User: Which surface does the binder cover on this target, an RNA polymerase sigma-70 factor (Sigma-E family) from Sphaerisporangium?

Target: MSEGFAEYAAARYERLCRIGYLLSHNWMTAEDLTQTALVRAWGAWHRIDGDPDPYVYRIIINTYTSWSRRHWRNEIPQEVMPERAEPSDFSQRIADSDVIWAALRGLAPRQRAVVVLYYFEELTLQQIAHTLDCSLGTVKSQMSRALKRLRVNPALEAMKVKVAP

Starting binder: DDDDEDDDETARRLVRKAFDVIFRYQRARRRGGGDGDDGRRSARAAILKLISEAFDLEDFDDVAFLFILAALQSLLAA

This is the structural model for those sequences.
Amino acid sequence: MSEGFAEYAAARYERLCRIGYLLSHNWMTAEDLTQTALVRAWGAWHRIDGDPDPYVYRIIINTYTSWSRRHWRNEIPQEVMPERAEPSDFSQRIADSDVIWAALRGLAPRQRAVVVLYYFEELTLQQIAHTLDCSLGTVKSQMSRALKRLRVNPALEAMKVKVAP
Amino acid sequence: DDDDEDDDETARRLVRKAFDVIFRYQRARRRGGGDGDDGRRSARAAILKLISEAFDLEDFDDVAFLFILAALQSLLAA
């Protein structure tokens, strides 16, 4: 086995799955994306200089984007919505556990990737541009559109009312 | 503006911390831990501390703040 790869994979597996889940809202898809990215990273391990995360993130994002174009209908199936719990009479836990997904599902796949990398993985816009192999201007444009949509997202607007002082 | 990266770094760091709290809580729940109510209270306290930190900062990123609130809401729904 390649030197250091097994330690990287073990240390990052959950984090990579979280990225995949934020993109897809599906744990099976998240694990498939992560597994795909780690297999590719294993094959390229000797060529990766420094931190492997940008290389692995790029594979996850590009693979997800490709799968989304082919399966765009599956990106928003009813099963991706939060599992409905009890009838509303005495259960208030239904969609609230997925407010983050409700916000993210309103973004196009590339815009969603930009937001996830920026806010949840703390990459700079320059690092995102490198990861996604596009210009900084493209990333800035995608971020601007994403922020505009997030600011008017109904699930987040409802959140402001619930937690306003 | 890229010139305000220090403020943006702080907002992103708080969002990441909130998300890490959520994932640790959900992972513990799936294992069937015996202290579910204690785990929820601990996770909520951690998120509320992050909210307090965000309130202490001027001009905090509004979208970042919404994500931290969303993390809190997901704990209340759990």
């Amino acid at each position: 086995m390649s030197e250091g790869f097994a330690e990287y994979a073990a240390a990052r597996y959950e984090r990579l799955c979280r990225i995949g889940y934020l993109l897809s809202h599906n744990w099976m898809t998240a694990e498939d994306l992560t597994q795909t990215a780690l297999v590719r990273a294993w094959g390229a391990w000797h060529r990766i200089d420094g931190d492997p995360d940008p290389y692995v993130y790029r594979i996850i994002i590009n693979t997800y984007t490709s799968w989304s174009r082919r399966h765009w209908r599956n990106e928003i199936p009813q099963e991706v919505m939060p599992e409905r719990a009890e009838p509303s009479d005495f259960s208030q836990r239904i969609a609230d556990s997925d407010v983050i997904w409700a916000a993210l599902r309103g973004l196009a796949p590339r815009q969603r990737a930009v937001v996830v990398l920026y806010y949840f993985e703390e990459l700079t816009l320059q690092q995102i541009a490198h990861t996604l192999d596009c210009s900084l201007g493209t990333v800035k444009s995608q971020m601007s559109r994403a922020l505009k949509r997030l600011r008017v997202n109904p699930a987040l607007e409802a959140m402001k009312v619930k937690v306003a002082p | 503006d890229d010139d305000d990266e220090d403020d943006d770094e702080t907002a992103r760091r708080l969002v990441r911390k909130a998300f890490d709290v959520i994932f640790r809580y959900q992972r513990a729940r799936r294992r069937g831990g015996g202290d579910g109510d204690d785990g929820r209270r601990s996770a909520r306290a951690a998120i509320l501390k992050l909210i307090s930190e965000a309130f202490d900062l001027e001009d905090f990123d509004d979208v970042a703040f919404l994500f931290i609130l969303a993390a809190l809401q997901s704990l209340l729904a759990a």

Advisor: The 78-residue minibinder covers a mostly helical surface. Its first helix runs from the target's Y118, Y119, F120 and E122 to E14, R18, Y21 and W27. Its third helix meets target Y119 and a largely nonpolar patch including V99, V115, L150, L156 and M159. All structures and outcomes here come from modelling and have not been checked by experiment.

User: What happens with R12S and A77E in the binder?

Advisor: The pair is predicted to be strongly deleterious. In helix 1, R12 lies against target Y118, Y119 and E122 and hydrogen-bonds to the backbone of E122 and L123, while A77 in helix 3 bonds through its backbone to target R93. Serine probably lacks arginine's reach, but the mutant has no reliable placement to inspect.

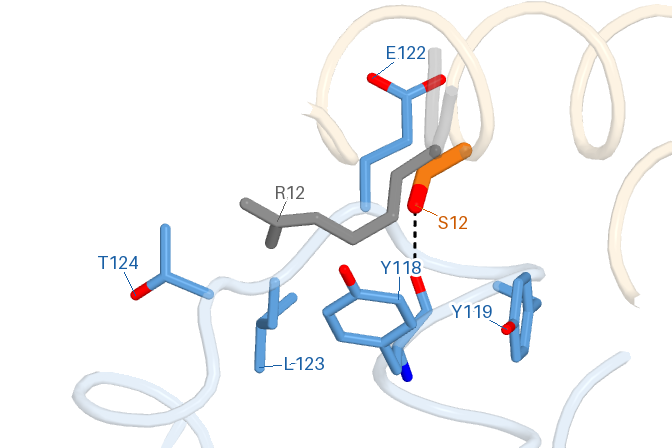
R12S near target Y118, Y119, E122 and L123, with the old side chain gray, the new one orange and target residues blue. The close-ups each come from a single predicted structure, whose polar contacts are dashed; some don't hold up in repeat predictions, and the text doesn't count them.

User: What about L69I with A70K?

Advisor: This mutant is also predicted to be strongly deleterious. In helix 3, L69 rests on target M159 and V163, and A70 on V99. Lysine may be too long and charged for alanine's nonpolar niche, though the new arrangement is too uncertain to tell.

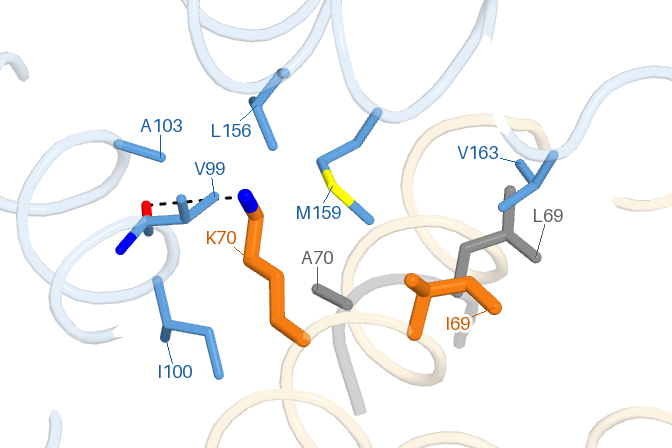
A70K and L69I near target V99, M159 and V163.

User: And R12Y with Q73E?

Advisor: A strongly deleterious effect is predicted. Tyrosine cannot reproduce R12's array of hydrogen-bond donors, and glutamate puts a charge where helix 3's Q73 touches target M159. Either could matter, and no dependable bound structure emerges.

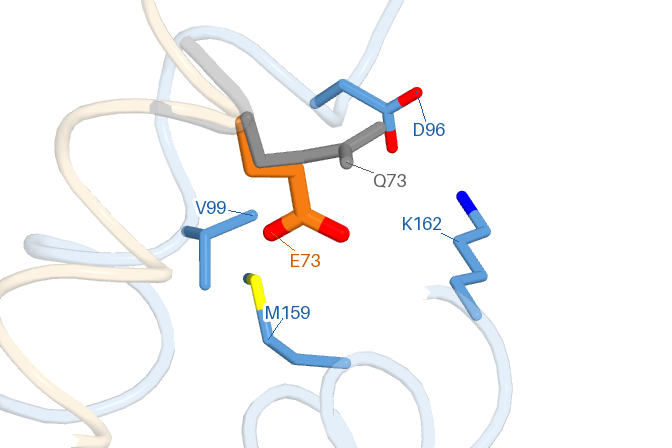
Q73E, laid onto the earlier design's pose, near target V99 and M159.

User: How do K17L and L76R fare?

Advisor: They are predicted to be neutral. Neither original residue touches the target consistently, nor does the new leucine. R76 approaches the like-charged target K162, while binder F67 gains contact with target I100. The starting sequence remains the working design.

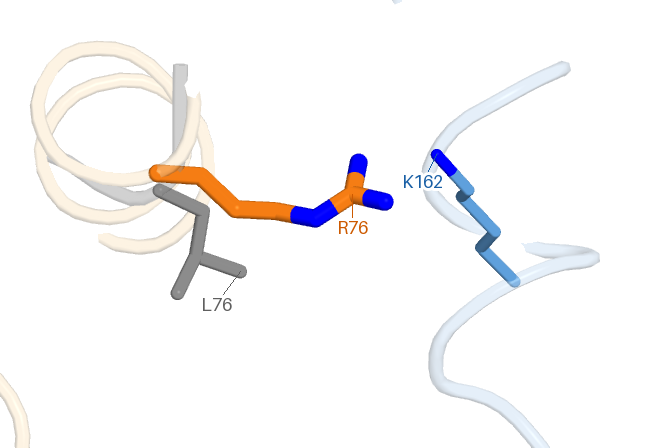
L76R near target K162.

User: What do V15A and F19A do?

Advisor: Together they are predicted to be deleterious. In helix 1, V15 covers target Y119 and F120, which alanine only grazes. A19 keeps target F120 but loses I100. Binder D8 also loses its hydrogen bond to target Y118, although R12 gains one to that residue's backbone. Thinner packing may explain the result, without showing which position matters.

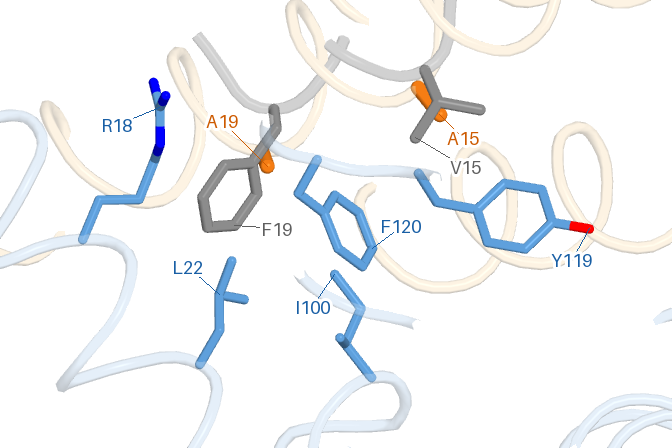
F19A and V15A near target I100, Y119 and F120.

User: And R16N with D62W?

Advisor: The prediction is deleterious. Binder R16 forms a salt bridge with target E122, and D62, at the start of helix 3, forms one with target R151. N16 hydrogen-bonds to target R15 and E122, and W62 still leans on R151, but both charge pairs vanish, a plausible cost. The binder also shifts, and its V63 leaves R151.

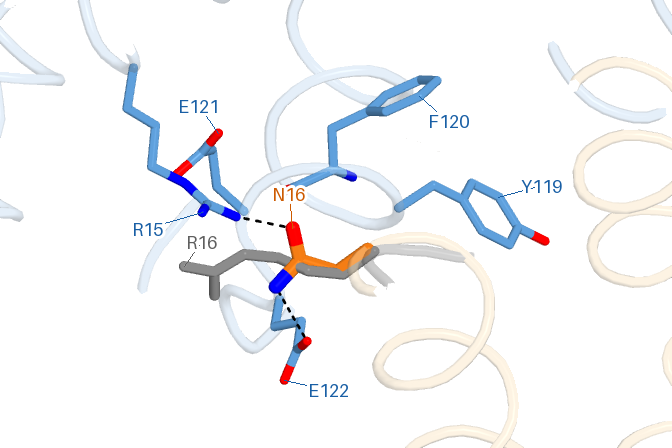
R16N near target R15 and E122.

User: What about R12K with S74R?

Advisor: This combination is predicted to be deleterious. K12 keeps the packing and the bond to target L123's backbone but loses the bond to E122's. In helix 3, S74 only brushes target D96, whereas R74 forms a salt bridge with D98. That gain may not offset losing arginine's branched, hydrogen-bonding tip at 12.

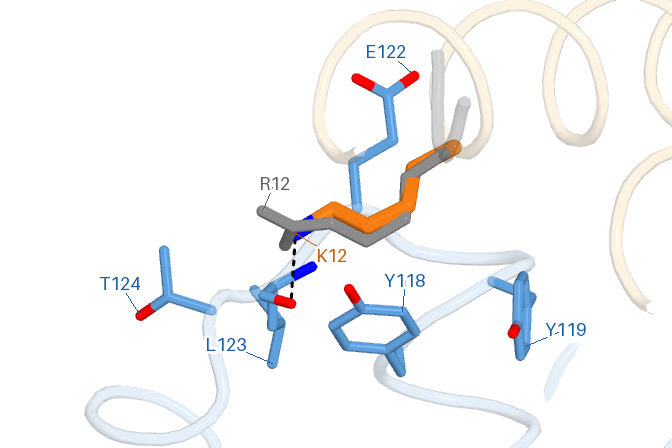
R12K near target Y118, Y119, E122 and L123.

User: How about R12V and F23E?

Advisor: These are predicted to be strongly deleterious, and the complex cannot be modelled with confidence. Valine's side chain offers none of R12's hydrogen bonds. Further along helix 1, F23 nestles among target R18, Y21 and W27, a pocket that probably suits a ring better than a carboxylate.

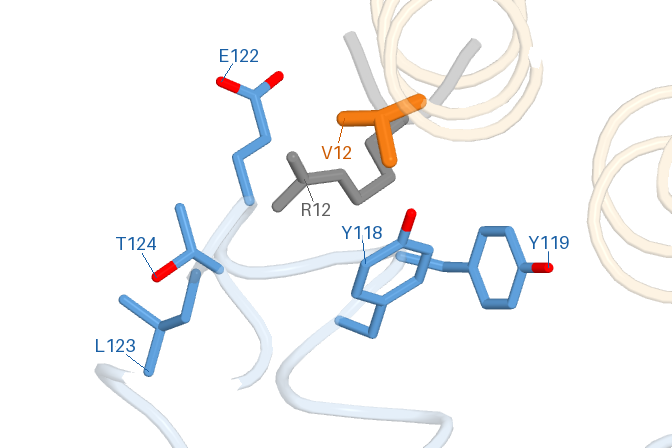
R12V near target Y118, Y119, E122 and L123.

User: What comes of R27V with R30Q?

Advisor: A deleterious effect is predicted. Both new helix 1 residues lie against target W27, which R30 only skimmed, but binder R27's salt bridge to target E14 disappears. The charge pair seems worth more than the added packing.

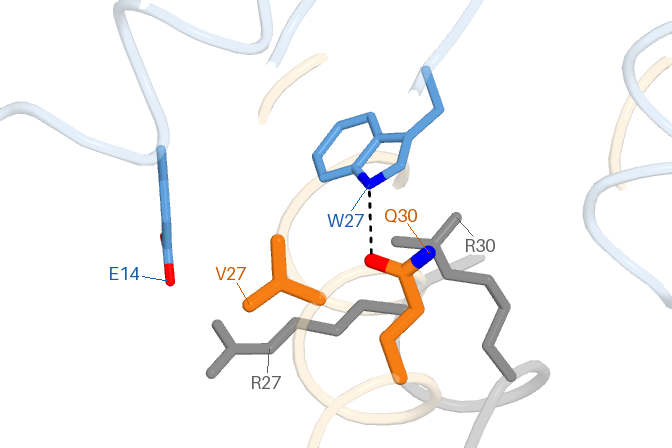
R27V and R30Q near target E14 and W27.

User: And D8Y with A64F?

Advisor: The mutant is predicted to be strongly deleterious. D8, early in helix 1, hydrogen-bonds to target Y118, and A64 in helix 3 sits against Y119. Large rings might crowd these tyrosines, but there is no trustworthy placement to confirm it.

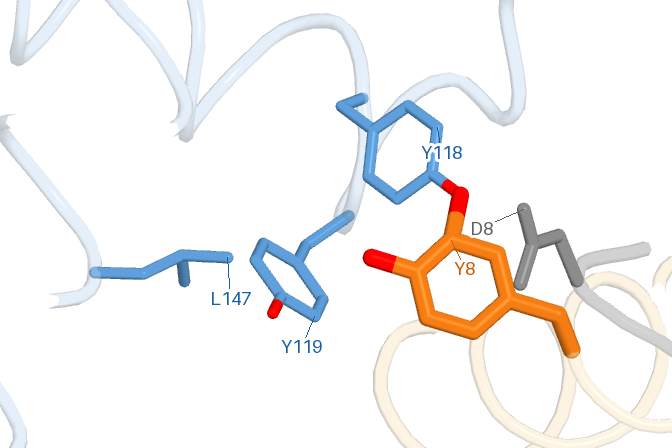
D8Y near target Y118 and Y119.

User: What about D61G and L76F?

Advisor: They are predicted to be deleterious, with the binding arrangement unresolved. D61, in the loop before helix 3, touches and hydrogen-bonds to target Y119, and glycine removes that side chain. L76 has no persistent target contact, so D61G is the likelier cause.

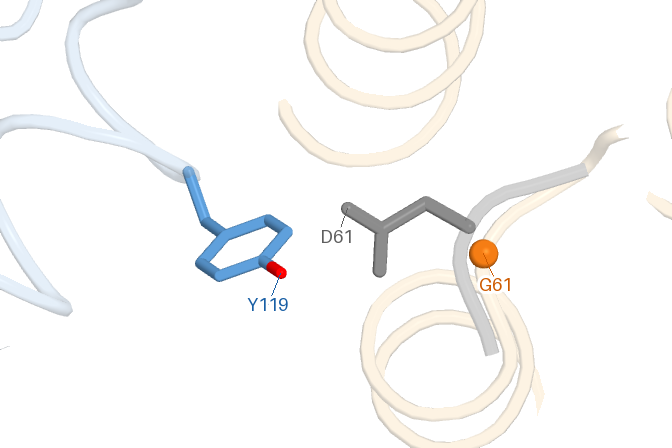
D61G near target Y119.

User: How does R12K do alongside R13V?

Advisor: This pairing is predicted to be deleterious. Lysine again lacks the bond to target E122's backbone, while binder position 13 hardly reaches E122 with either side chain. The binder shifts, and its F19 loses target I100. Both lysine mutants suggest that position 12 needs more than positive charge.

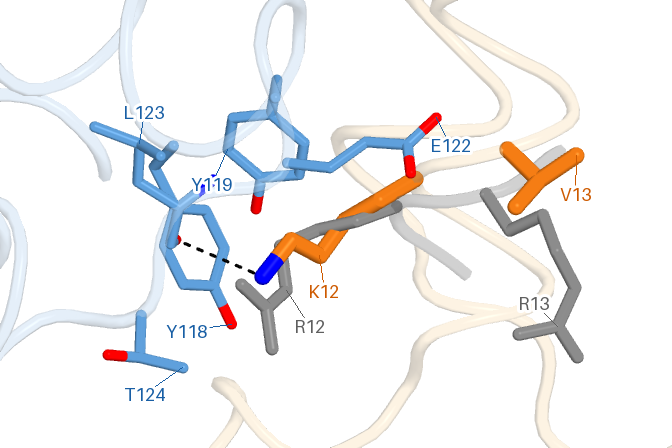
R12K and R13V near target Y118, E122 and L123.

User: And D61N with L66I?

Advisor: The predicted effect is deleterious. Asparagine removes the charge D61 presents to target Y119's hydroxyl, and isoleucine branches close to the helix 3 backbone where L66 meets target L156 and K160. With the mutant's placement uncertain, neither explanation can be singled out.

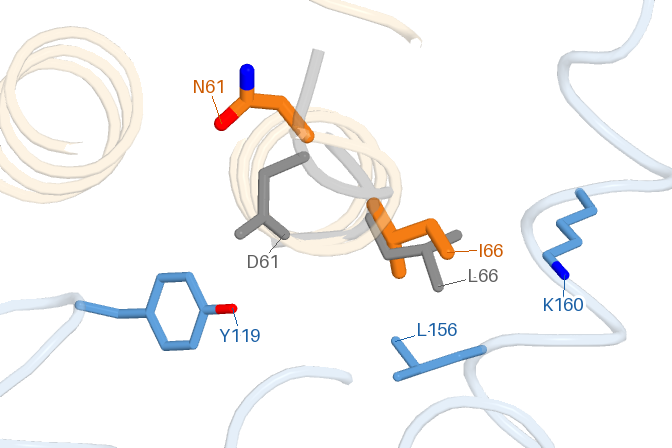
L66I and D61N, laid onto the earlier design's pose, near target Y119, L156 and K160.

User: What about L66A with L69R?

Advisor: This pair is predicted to be beneficial. A66 retains target L156 and K160 and adds M159. R69 gives up V163 but stays against M159 and hydrogen-bonds to the target backbone at A158, M159 and V161. Binder F55 and F67 gain target V163 and I100, respectively. Alanine may allow a closer fit while arginine engages exposed carbonyls at the helix's end. The mutant becomes the working design.

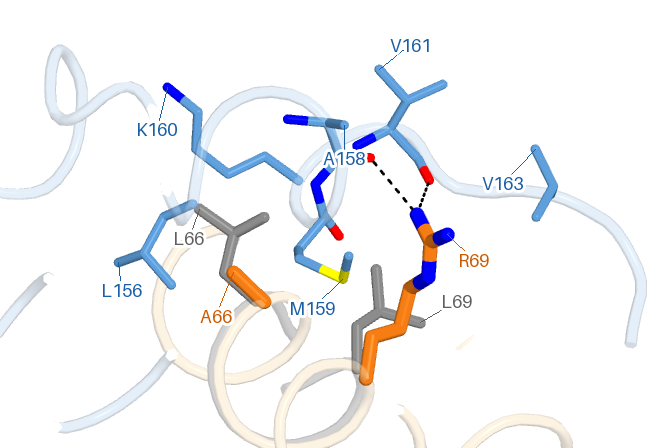
L69R and L66A near target L156, A158, M159, K160 and V161.

User: On that background, what do F19G and D20E do?

Advisor: They are predicted to be beneficial. G19 loses target I100 and only grazes R18 and F120, while the longer E20 keeps the salt bridge to R18 and adds packing there. Binder F23 trades target L22 for E14 and C17, R13 gains target E122, and R16 is no longer near the like-charged R18, though F55 loses target V163.

Helix 1 may settle differently without the ring. This hints that V15A drove the earlier double-alanine loss, although the backgrounds differ. Both substitutions join the working design.

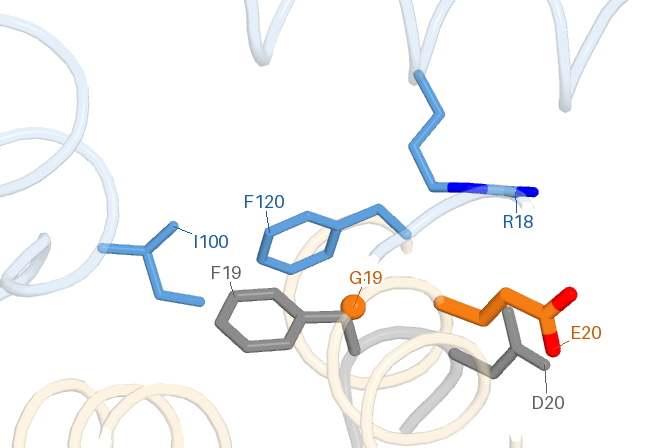
F19G and D20E near target R18, I100 and F120.

User: How about E9N with F23W?

Advisor: The combination is predicted to be deleterious. Binder position 9 scarcely meets target E122 either way. W23 keeps phenylalanine's neighbours and adds a hydrogen bond to target E14, but binder R24 loses its packing on E14. Binder R16 and F55 gain target E121 and V163, respectively, so the contacts do not clearly explain the decline.

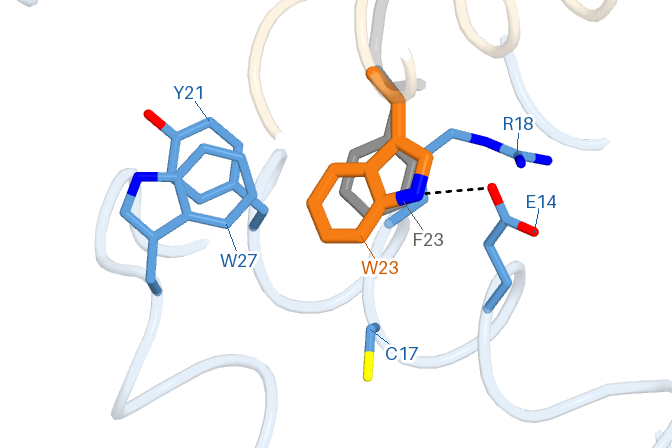
F23W near target E14, C17, R18, Y21 and W27.

User: And D8Q with V63I?

Advisor: A beneficial effect is predicted, and both are kept. In the working design D8 no longer holds a steady contact, and Q8 restores the hydrogen bond to target Y118. In helix 3, I63 keeps valine's contacts with target Y119, L147, L150 and R151 and reaches K160. Binder R69 bonds to target A158's backbone, and A77 gains target S97. Slightly longer side chains may fit both sites better, though their contributions cannot be separated.

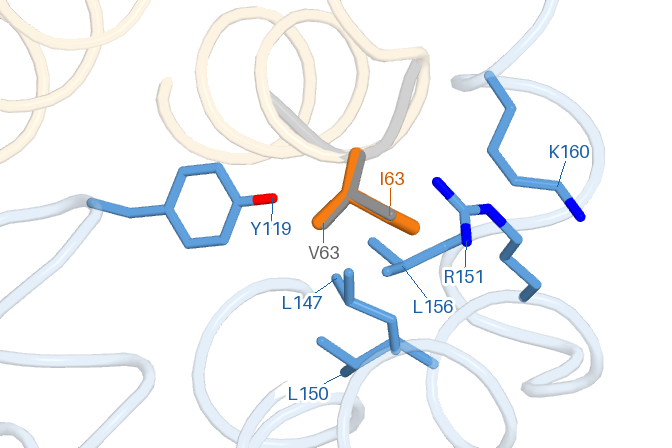
V63I near target Y119, L147, L150, R151 and K160.

User: Which design is best overall?

Advisor: The one carrying D8Q, F19G, D20E, V63I, L66A and L69R, which is predicted to be far better than the start and has a confidently modelled interface.

Final binder: DDDDEDDQETARRLVRKAGEVIFRYQRARRRGGGDGDDGRRSARAAILKLISEAFDLEDFDDIAFAFIRAALQSLLAA

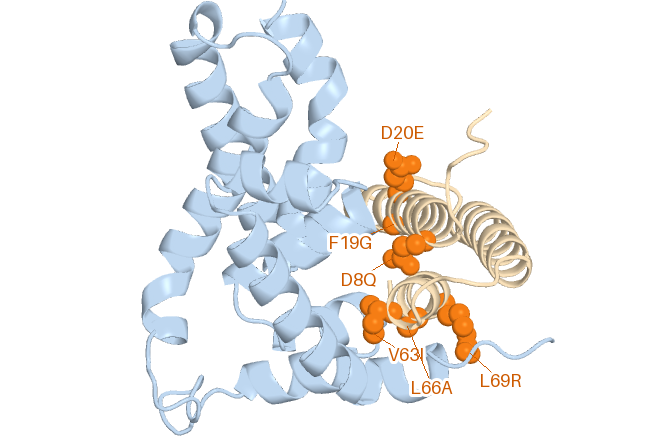
The final complex, with the target pale blue, the binder pale orange and side chains that differ from the start as orange spheres.

User: What does this target want from a binder?

Advisor: The predictions favor a nonpolar core, with binder V15, I63, A64 and F67 gathered around target Y119, small residues at 66 and 70, and F23 among target R18, Y21 and W27. Glycine at 19 works alongside E20.

Around that core, they favor R12 and R69 for bonding to the target backbone, Q8 for target Y118 and D61 for Y119. Charges should be complementary, with binder R16 facing target E122, E20 facing R18, R27 facing E14 and D62 facing R151.

The models argue against replacing R12 or D61, shrinking V15, swapping F23 for glutamate or tryptophan, adding bulk at 64 or 70, and trading salt bridges for packing. Every substitution comes paired with another, so these preferences for single positions remain inferences.